# Minibinder design against the methyltransferase RsmD

A proline set in a helix marks one end of this site on RsmD, the 16S rRNA (guanine(966)-N(2))-methyltransferase, here from Bacillota. The rest of the site is rich in arginine and lysine, with tyrosines among them. All structures and outcomes described here are model predictions, and none comes from an experiment.

Target sequence: MRVIGGEAKRCRLATLKGKDLRPTSERVKEALFNILANRVPGSRFLDLFAGTGGIGIEALSRGAESAVFVERDPRAVKLIRENLERTGLSNRAQVYGRDVLSLLPYLARKKERFDLVYIDPPYQRGYEKKVLRLLAELDLLEAEGLVVVESSARELPPDKVHRLVLKRRERYGDTALSFYALEEEKVCE

Starting minibinder, 63 residues: QRKIDYKKLWNLYSAEEKYNFIKIYWEAKGAEPPKIEDEEELEFYTEDELKDIFEAVKKKYLQ

A model of the two together, with the target as the first chain:
Amino acid sequence: MRVIGGEAKRCRLATLKGKDLRPTSERVKEALFNILANRVPGSRFLDLFAGTGGIGIEALSRGAESAVFVERDPRAVKLIRENLERTGLSNRAQVYGRDVLSLLPYLARKKERFDLVYIDPPYQRGYEKKVLRLLAELDLLEAEGLVVVESSARELPPDKVHRLVLKRRERYGDTALSFYALEEEKVCE
Amino acid sequence: QRKIDYKKLWNLYSAEEKYNFIKIYWEAKGAEPPKIEDEEELEFYTEDELKDIFEAVKKKYLQ
Repeated sequence: MRVIGGEAKRCRLATLKGKDLRPTSERVKEALFNILANRVPGSRFLDLFAGTGGIGIEALSRGAESAVFVERDPRAVKLIRENLERTGLSNRAQVYGRDVLSLLPYLARKKERFDLVYIDPPYQRGYEKKVLRLLAELDLLEAEGLVVVESSARELPPDKVHRLVLKRRERYGDTALSFYALEEEKVCE
Repeated sequence: QRKIDYKKLWNLYSAEEKYNFIKIYWEAKGAEPPKIEDEEELEFYTEDELKDIFEAVKKKYLQ
């Protein structure tokens, strides 16, 4: 997989050793960043279930102010760190080798807030909903923050979870991207 | 059939001991351990994370 755009464009990222790059992964990443467009420069980006860091690194390359990567598997974290070094983007990155559901409360305790959140969980039922709920409840999103969930097209996340409302959904083969924003709070008068 | 309360076990150790256990786990996976500068982070480990850590510690010292 390669960085597609930005300052680290064409830099090759280490992924699963011994596996070929998958065109749909680069296709999905390109489509994602075409949609995100001018939201990326200057953004605080959160890459949940980050894998080898391809999404968060692309955001940094395209001008994100910072990216936080959360990945539980130490072997994947090692690759994230290697890829950040290869791209020269380490100084704007923070990597947590932690479980997503446990780290989000910690980040909220530290008063962290994010403009863009990407969620690509493993094939376990309910992770998408659980993470969306935590993001809505823990005050981790800026008011105009956008949350993107990558999922199987056969297992779509809900249209609404707490105050997070689906704004857009795109399908690329067996992969779906679902985009959520916070529902505007109405003042009862 | 084990019913280990890993959070209770974790709370018996000092921050230094917890960091050493995390180091053992990461090195067993062939990765450099994280630098945990904020000890408050140690309070947020899940049972599943702690299970993995303690299994690695057990394996190192018992086998």

In the starting model, binder residues Tyr25, Trp26 and Lys29 of helix 2 gather around the target's Pro74, along with Ala31 in the following loop. The binder's Phe44 lies against target Pro105, Tyr106 and Arg109. Its acidic residues Asp38, Glu40, Glu41, Glu49 and Asp52 form salt bridges across the target's Arg72, Arg98, Arg109 and Lys110.

Each trial mutates the baseline, meaning the best design so far, and is compared with it. Mutations are always in the binder.

Trial 1. Ala31 to His with Asp48 to Gly leaves a much weaker predicted binder. In the baseline, Ala31 rests on target Pro74, and the backbone of Asp48, in helix 4, hydrogen-bonds to target Arg72. The variant has no reliable placement on the target. Histidine may crowd the proline, or glycine may loosen the helix, but the paired change cannot separate these possibilities.

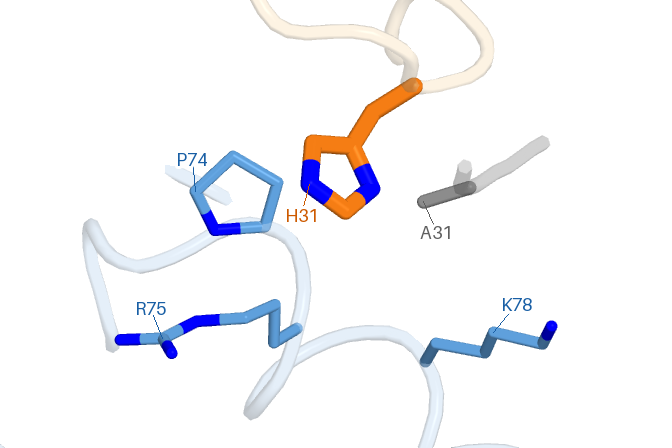
Ala31 to His near target Pro74, Arg75 and Lys78, with the old side chain in gray, the new one in orange and target residues in blue. Each close-up shows one of several predicted models, with close polar atoms joined by dashes; the discussion ignores those that don't recur across predictions.

Trial 2. Carrying Tyr19 to Lys and Tyr45 to Met, the binder is predicted to attach more firmly. Position 19, in helix 2, has no stable contact with the target before or after. Loop residue Tyr45 packs against target Arg98, whereas methionine only grazes Arg98 and Ser102. These contacts do not explain the gain, and neither mutation can be credited alone. Both enter the baseline.

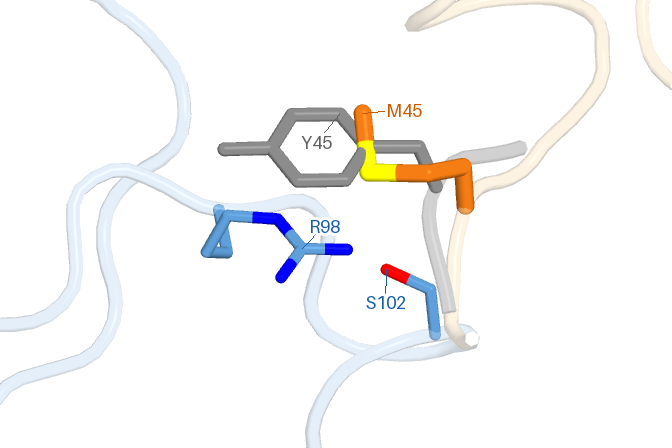
Tyr45 to Met, with target Arg98 and Ser102.

Trial 3. Given Ala31 to Val, the variant is expected to surpass the baseline in binding. Alanine reaches only target Pro74, while valine also packs against Arg75 and Lys78. The branched side chain probably covers more of the proline ring and the nonpolar stems of its basic neighbors. Val31 is carried forward.

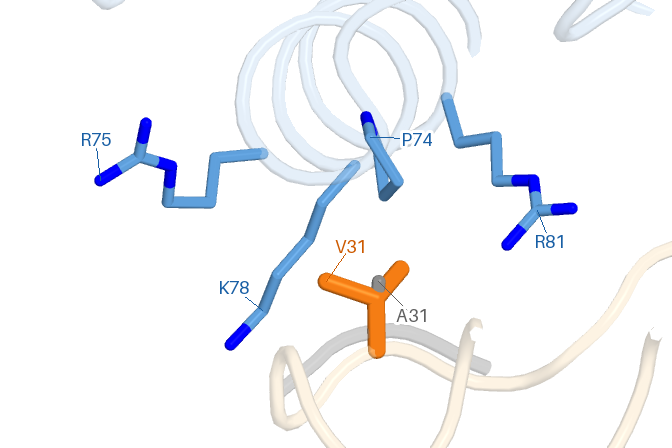
Ala31 to Val, with target Pro74, Arg75, Lys78 and Arg81.

Trial 4. Phe44 to Gln makes the binder far weaker in the prediction. From its loop, Phe44 lays its ring against target Pro105, Tyr106 and Arg109, while its backbone hydrogen-bonds to Arg98. With glutamine, the model finds no convincing complex. A flexible polar side chain is probably a poor substitute for a flat ring on this patch.

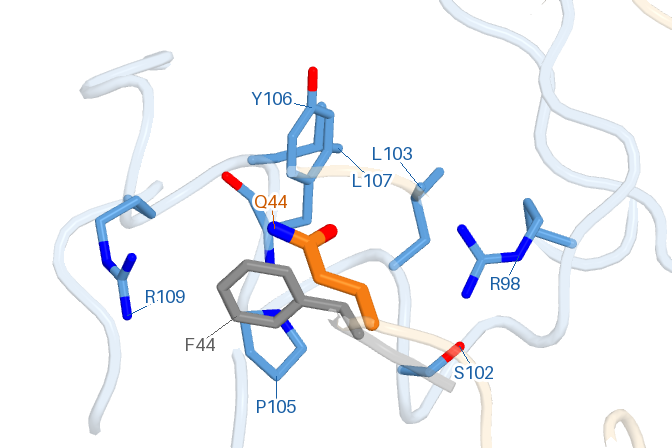
Phe44 to Gln, overlaid on the earlier design's pose, with target residues including Arg98, Pro105, Tyr106 and Arg109.

Trial 5. With Glu17 to Gln, the binder is expected to hold the target more tightly. Neither side chain at this helix 2 position makes a lasting contact with the target. The mutation removes a negative charge and may act within the binder itself, but the interface offers no explanation. Gln17 joins the baseline.

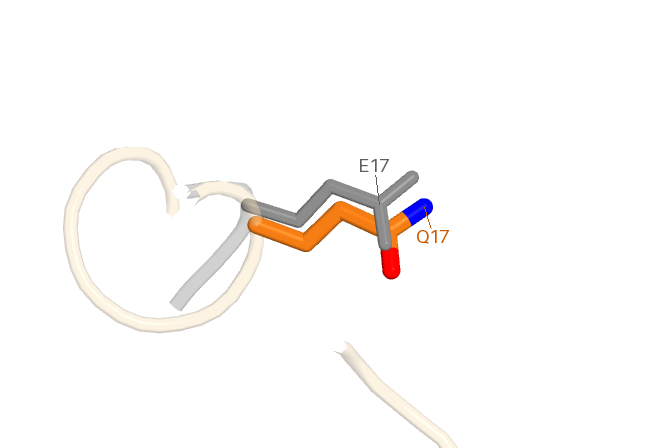
Glu17 to Gln, with no target residue near enough to be drawn.

Trial 6. Given Phe44 to Asp, predicted binding falls far short of the baseline. The ring that covers target Pro105, Tyr106 and Arg109 is gone, and the binder again has no dependable pose. A carboxylate might seem a good partner for the nearby arginines, but the result suggests that this position needs nonpolar surface more than a complementary charge.

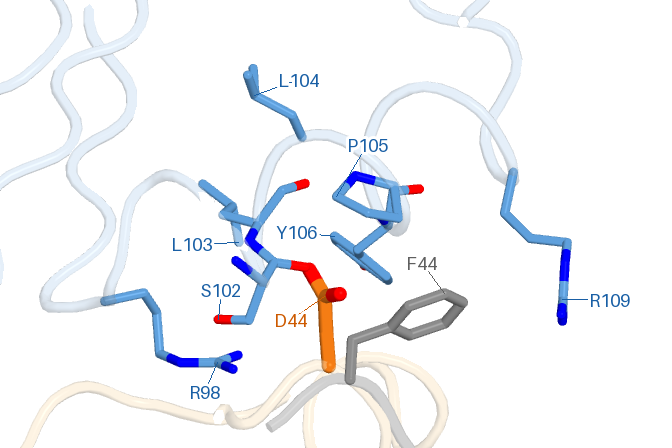
Phe44 to Asp, overlaid on the earlier design's pose, with target residues including Arg98, Pro105, Tyr106 and Arg109.

Trial 7. Glu41 to Asp together with Met45 to Ser yields a far weaker binder in the model. Glu41, in helix 3, packs against target Tyr96 and Tyr106 and forms a salt bridge with Arg98, while Met45 only brushes the target. The variant cannot be placed with confidence. Aspartate keeps the charge but may be too short to do the same work, although the serine could also contribute.

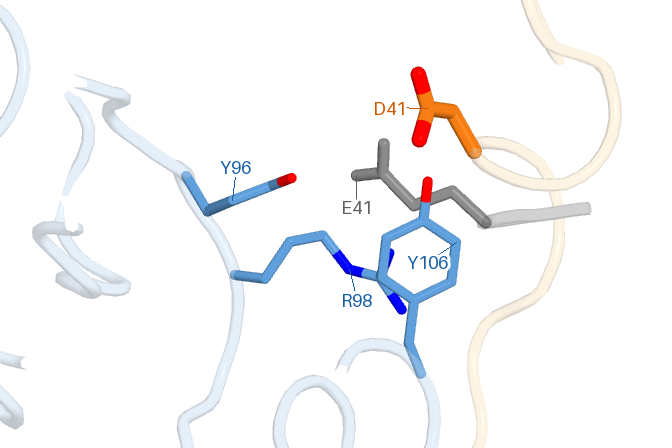
Glu41 to Asp, with target Tyr96, Arg98 and Tyr106.

Trial 8. Carrying Glu41 to Met and Glu49 to Gly, the binder is predicted to attach much less firmly. Methionine keeps the packing on target Tyr96 and Tyr106 and meets Arg98 through packing and a backbone hydrogen bond, but it cannot form the salt bridge. Glu49, in helix 4, also pairs with Arg98 and hydrogen-bonds to Ser102 and the backbone of Asp99. Glycine gives all this up and only skims Arg72. The backbone hydrogen bond from binder Glu32 to target Arg81 disappears too. Stripping both acidic partners from Arg98 is a plausible cause, though each mutation's share is unknown.

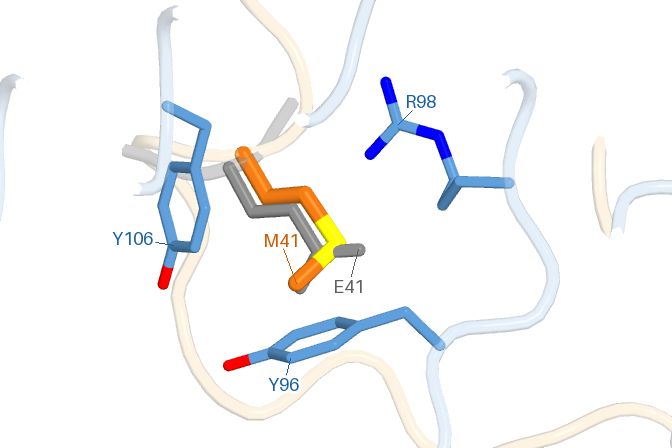
Glu41 to Met, with target Tyr96, Arg98 and Tyr106.

Trial 9. Given Glu43 to Asp, the variant is expected to roughly equal the baseline in binding. Glu43, in helix 3, forms a salt bridge with target Arg109, and the shorter aspartate has no consistent contact. The bridge appears dispensable, perhaps because binder Glu40 also pairs with that arginine. The baseline keeps Glu43.

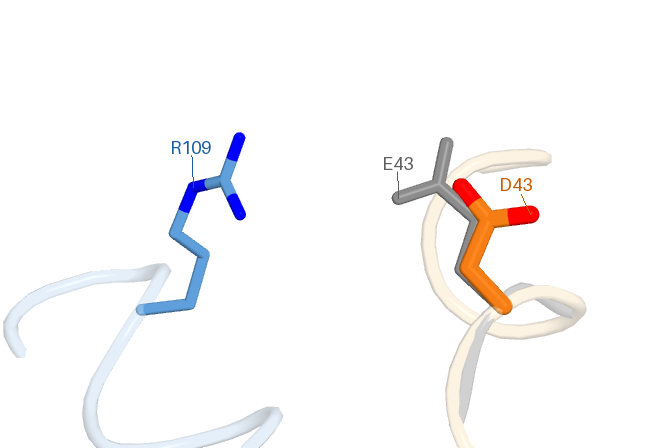
Glu43 to Asp, with target Arg109.

Trial 10. Asp48 to Ala leaves predicted binding about as strong as before. The hydrogen bond to target Arg72 comes from the backbone, so alanine retains it, and the acidic side chain seems to add little. Losing this charge is therefore an unlikely explanation for trial 1, where either the glycine or His31 remains suspect. Asp48 stays.

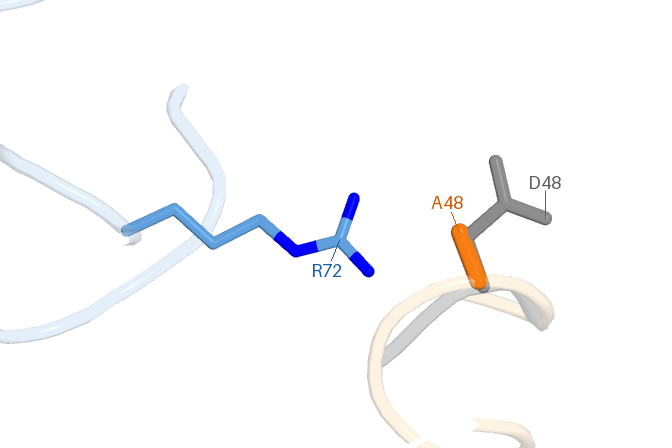
Asp48 to Ala, with target Arg72.

Trial 11. Carrying Phe44 to Tyr, the binder is modelled to attach with about equal firmness. Tyrosine preserves the packing on target Pro105, Tyr106 and Arg109 and the backbone hydrogen bond to Arg98, and adds a backbone hydrogen bond to Ser102. Set beside the glutamine and aspartate variants, this points to the aromatic ring as the feature that matters. The baseline retains Phe44.

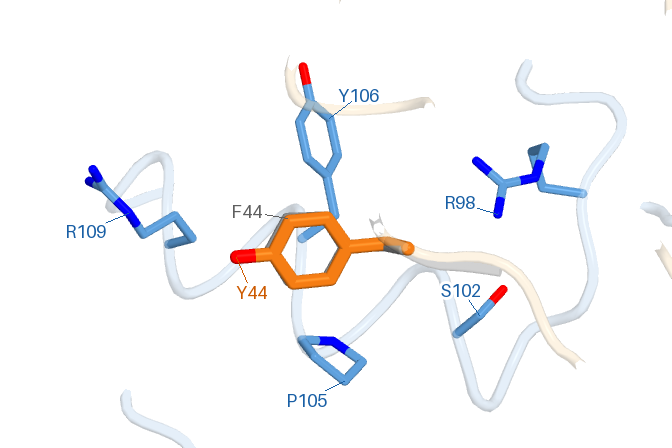
Phe44 to Tyr, with target Arg98, Ser102, Pro105, Tyr106 and Arg109.

Trial 12. With Asp38 to Tyr and Phe44 to Gln, the variant is expected to bind far less well than the baseline. Loop residue Asp38 packs against and hydrogen-bonds to target Tyr106 and forms a salt bridge with Lys110. The variant has no trustworthy pose. Gln44 alone has that effect in trial 4, so this shows only that Tyr38 does not rescue it.

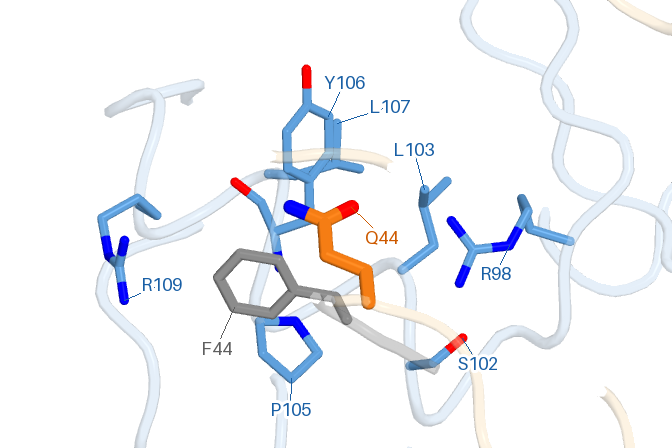
Phe44 to Gln, overlaid on the earlier design's pose, with target residues including Ser102, Pro105, Tyr106 and Arg109.

Trial 13. Glu32 to Asp gives an about equally good binder, as predicted by the model. Both residues hydrogen-bond to target Arg81 through the loop backbone, which probably explains why shortening the side chain makes so little difference. Glu32 remains in the baseline.

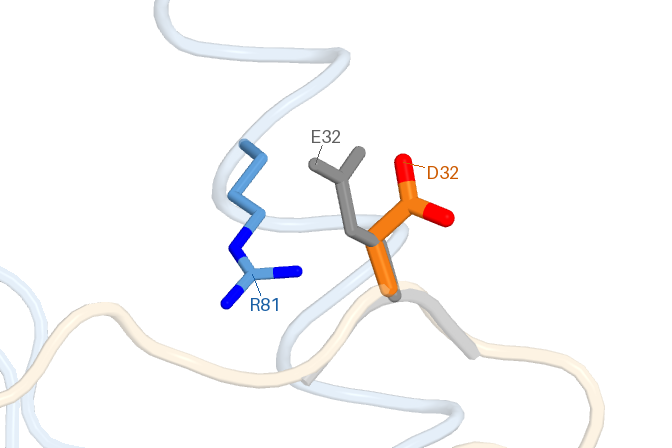
Glu32 to Asp, with target Arg81.

Trial 14. Carrying Trp26 to Leu, the binder is expected to grip much less firmly. The tryptophan extends from helix 2 across target Pro74, Val77 and Gly97, whereas leucine reaches only Pro74. In the adjoining binder loop, Val31 loses its packing on target Lys78 and Glu32 its hydrogen bond to Arg81. New packing between binder Glu49 and target Arg72 does not compensate. The broad indole ring seems both to fill this surface and to help position the loop.

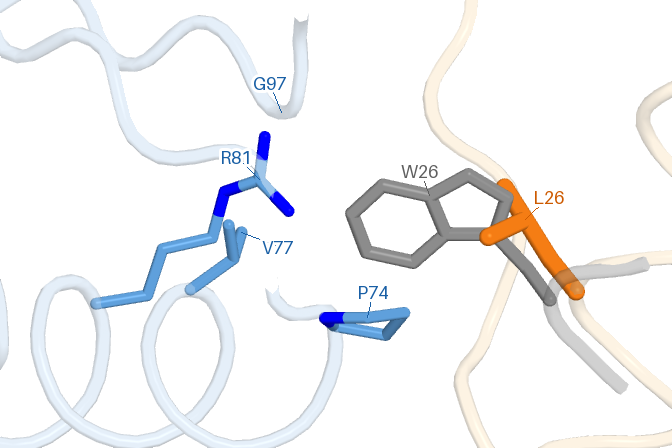
Trp26 to Leu, with target Pro74, Val77, Arg81 and Gly97.

Trial 15. Given Gly30 to Pro, the variant is expected to fall well short of the baseline in binding. Gly30, in the loop after helix 2, makes only a glancing contact with target Lys78, yet with proline no credible complex emerges. Glycine allows backbone angles that proline cannot adopt, so the mutation may distort the turn that presents binder Val31 and Glu32.

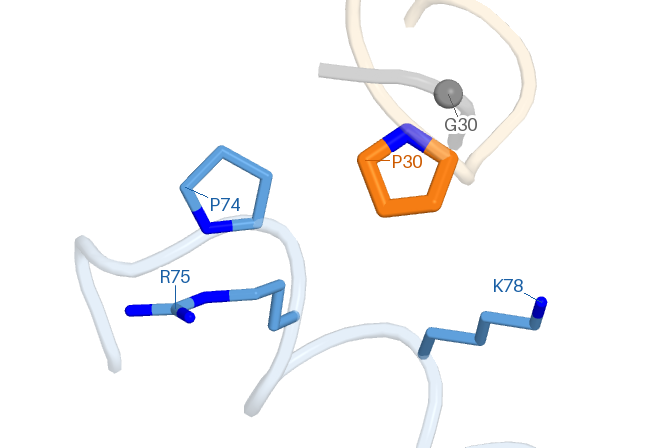
Gly30 to Pro, with target Pro74, Arg75 and Lys78.

Trial 16. Trp26 to Asp leaves a far weaker predicted binder. The packing across target Pro74, Val77 and Gly97 gives way to a model with no settled pose. Like leucine, aspartate is probably too small to span this surface, and it also brings a charge to a largely nonpolar patch.

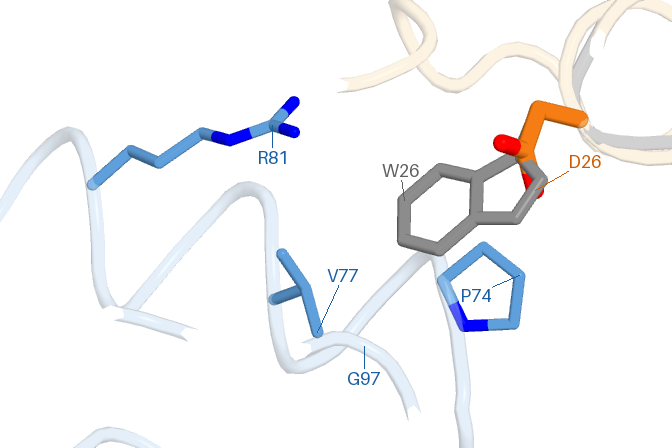
Trp26 to Asp, overlaid on the earlier design's pose, with target Pro74, Val77, Arg81 and Gly97.

Trial 17. With Val31 to Ile and Asp38 to Thr, the binder is predicted to attach much more loosely. Isoleucine keeps the packing on target Pro74 and Lys78 and also reaches Arg75, which valine no longer does in the current baseline model. Threonine keeps the hydrogen bond to target Tyr106 but loses the packing there and the salt bridge to Lys110. Binder Glu40 loses its bridge to Lys110 as well. The contacts make position 38 the likelier cause, but neither mutation is tested alone.

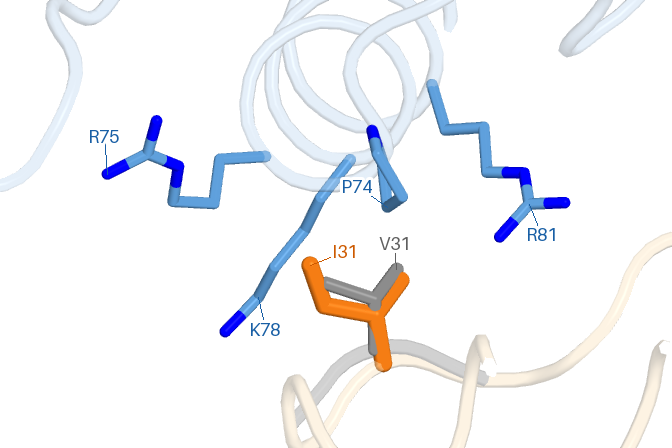
Val31 to Ile, with target Pro74, Arg75, Lys78 and Arg81.

Trial 18. Given Glu49 to Lys, expected binding drops far below the baseline. Glutamate ties together target Arg98, Asp99 and Ser102 through a salt bridge, packing and hydrogen bonds, and the lysine variant cannot be positioned reliably. Lysine cannot accept those hydrogen bonds and probably repels Arg98. The glycine in trial 8 removes the same carboxylate, which is consistent with a need for an acid here.

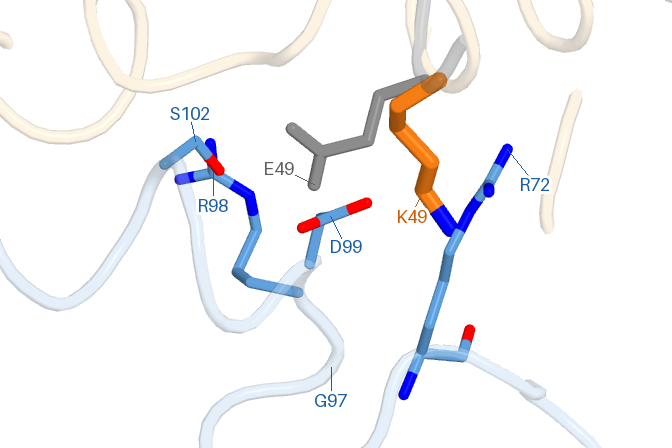
Glu49 to Lys, overlaid on the earlier design's pose, with target Arg72, Gly97, Arg98, Asp99 and Ser102.

The best design overall is the one from trial 5, which carries Glu17 to Gln, Tyr19 to Lys, Ala31 to Val and Tyr45 to Met. It is predicted to bind far better than the starting design, and its interface is modelled with confidence.

Final sequence: QRKIDYKKLWNLYSAEQKKNFIKIYWEAKGVEPPKIEDEEELEFMTEDELKDIFEAVKKKYLQ

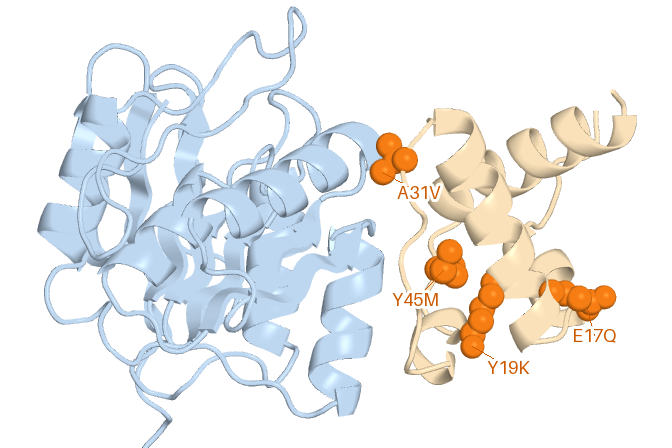
The final complex, with the target in pale blue, the binder in pale orange and side chains that differ from the start as orange spheres.

Against this target, the predictions favor two aromatic anchors on the binder. Position 26 suits tryptophan, which spans target Pro74, Val77 and Gly97. Position 44 suits phenylalanine or tyrosine, lying on target Pro105, Tyr106 and Arg109. Near the first anchor, valine is preferred to alanine at position 31, and glycine is best kept at position 30.

The predictions also favor acids that reach the target's basic residues. The clearest case is binder Glu49 at target Arg98. Binder Glu41 at Arg98 and Asp38 at Lys110 look worth keeping too, though that evidence comes only from paired mutations. Positions 32 and 48 bond through the backbone and tolerate the substitutions tried singly, and the salt bridge from position 43 appears optional. Gln17 and the pairing of Lys19 with Met45 are favored for reasons the contacts do not reveal.

The changes the predictions argue against are smaller or non-aromatic side chains at either anchor, proline at position 30, a positive charge at position 49, and mutations that leave target Arg98 or Lys110 without an acidic partner.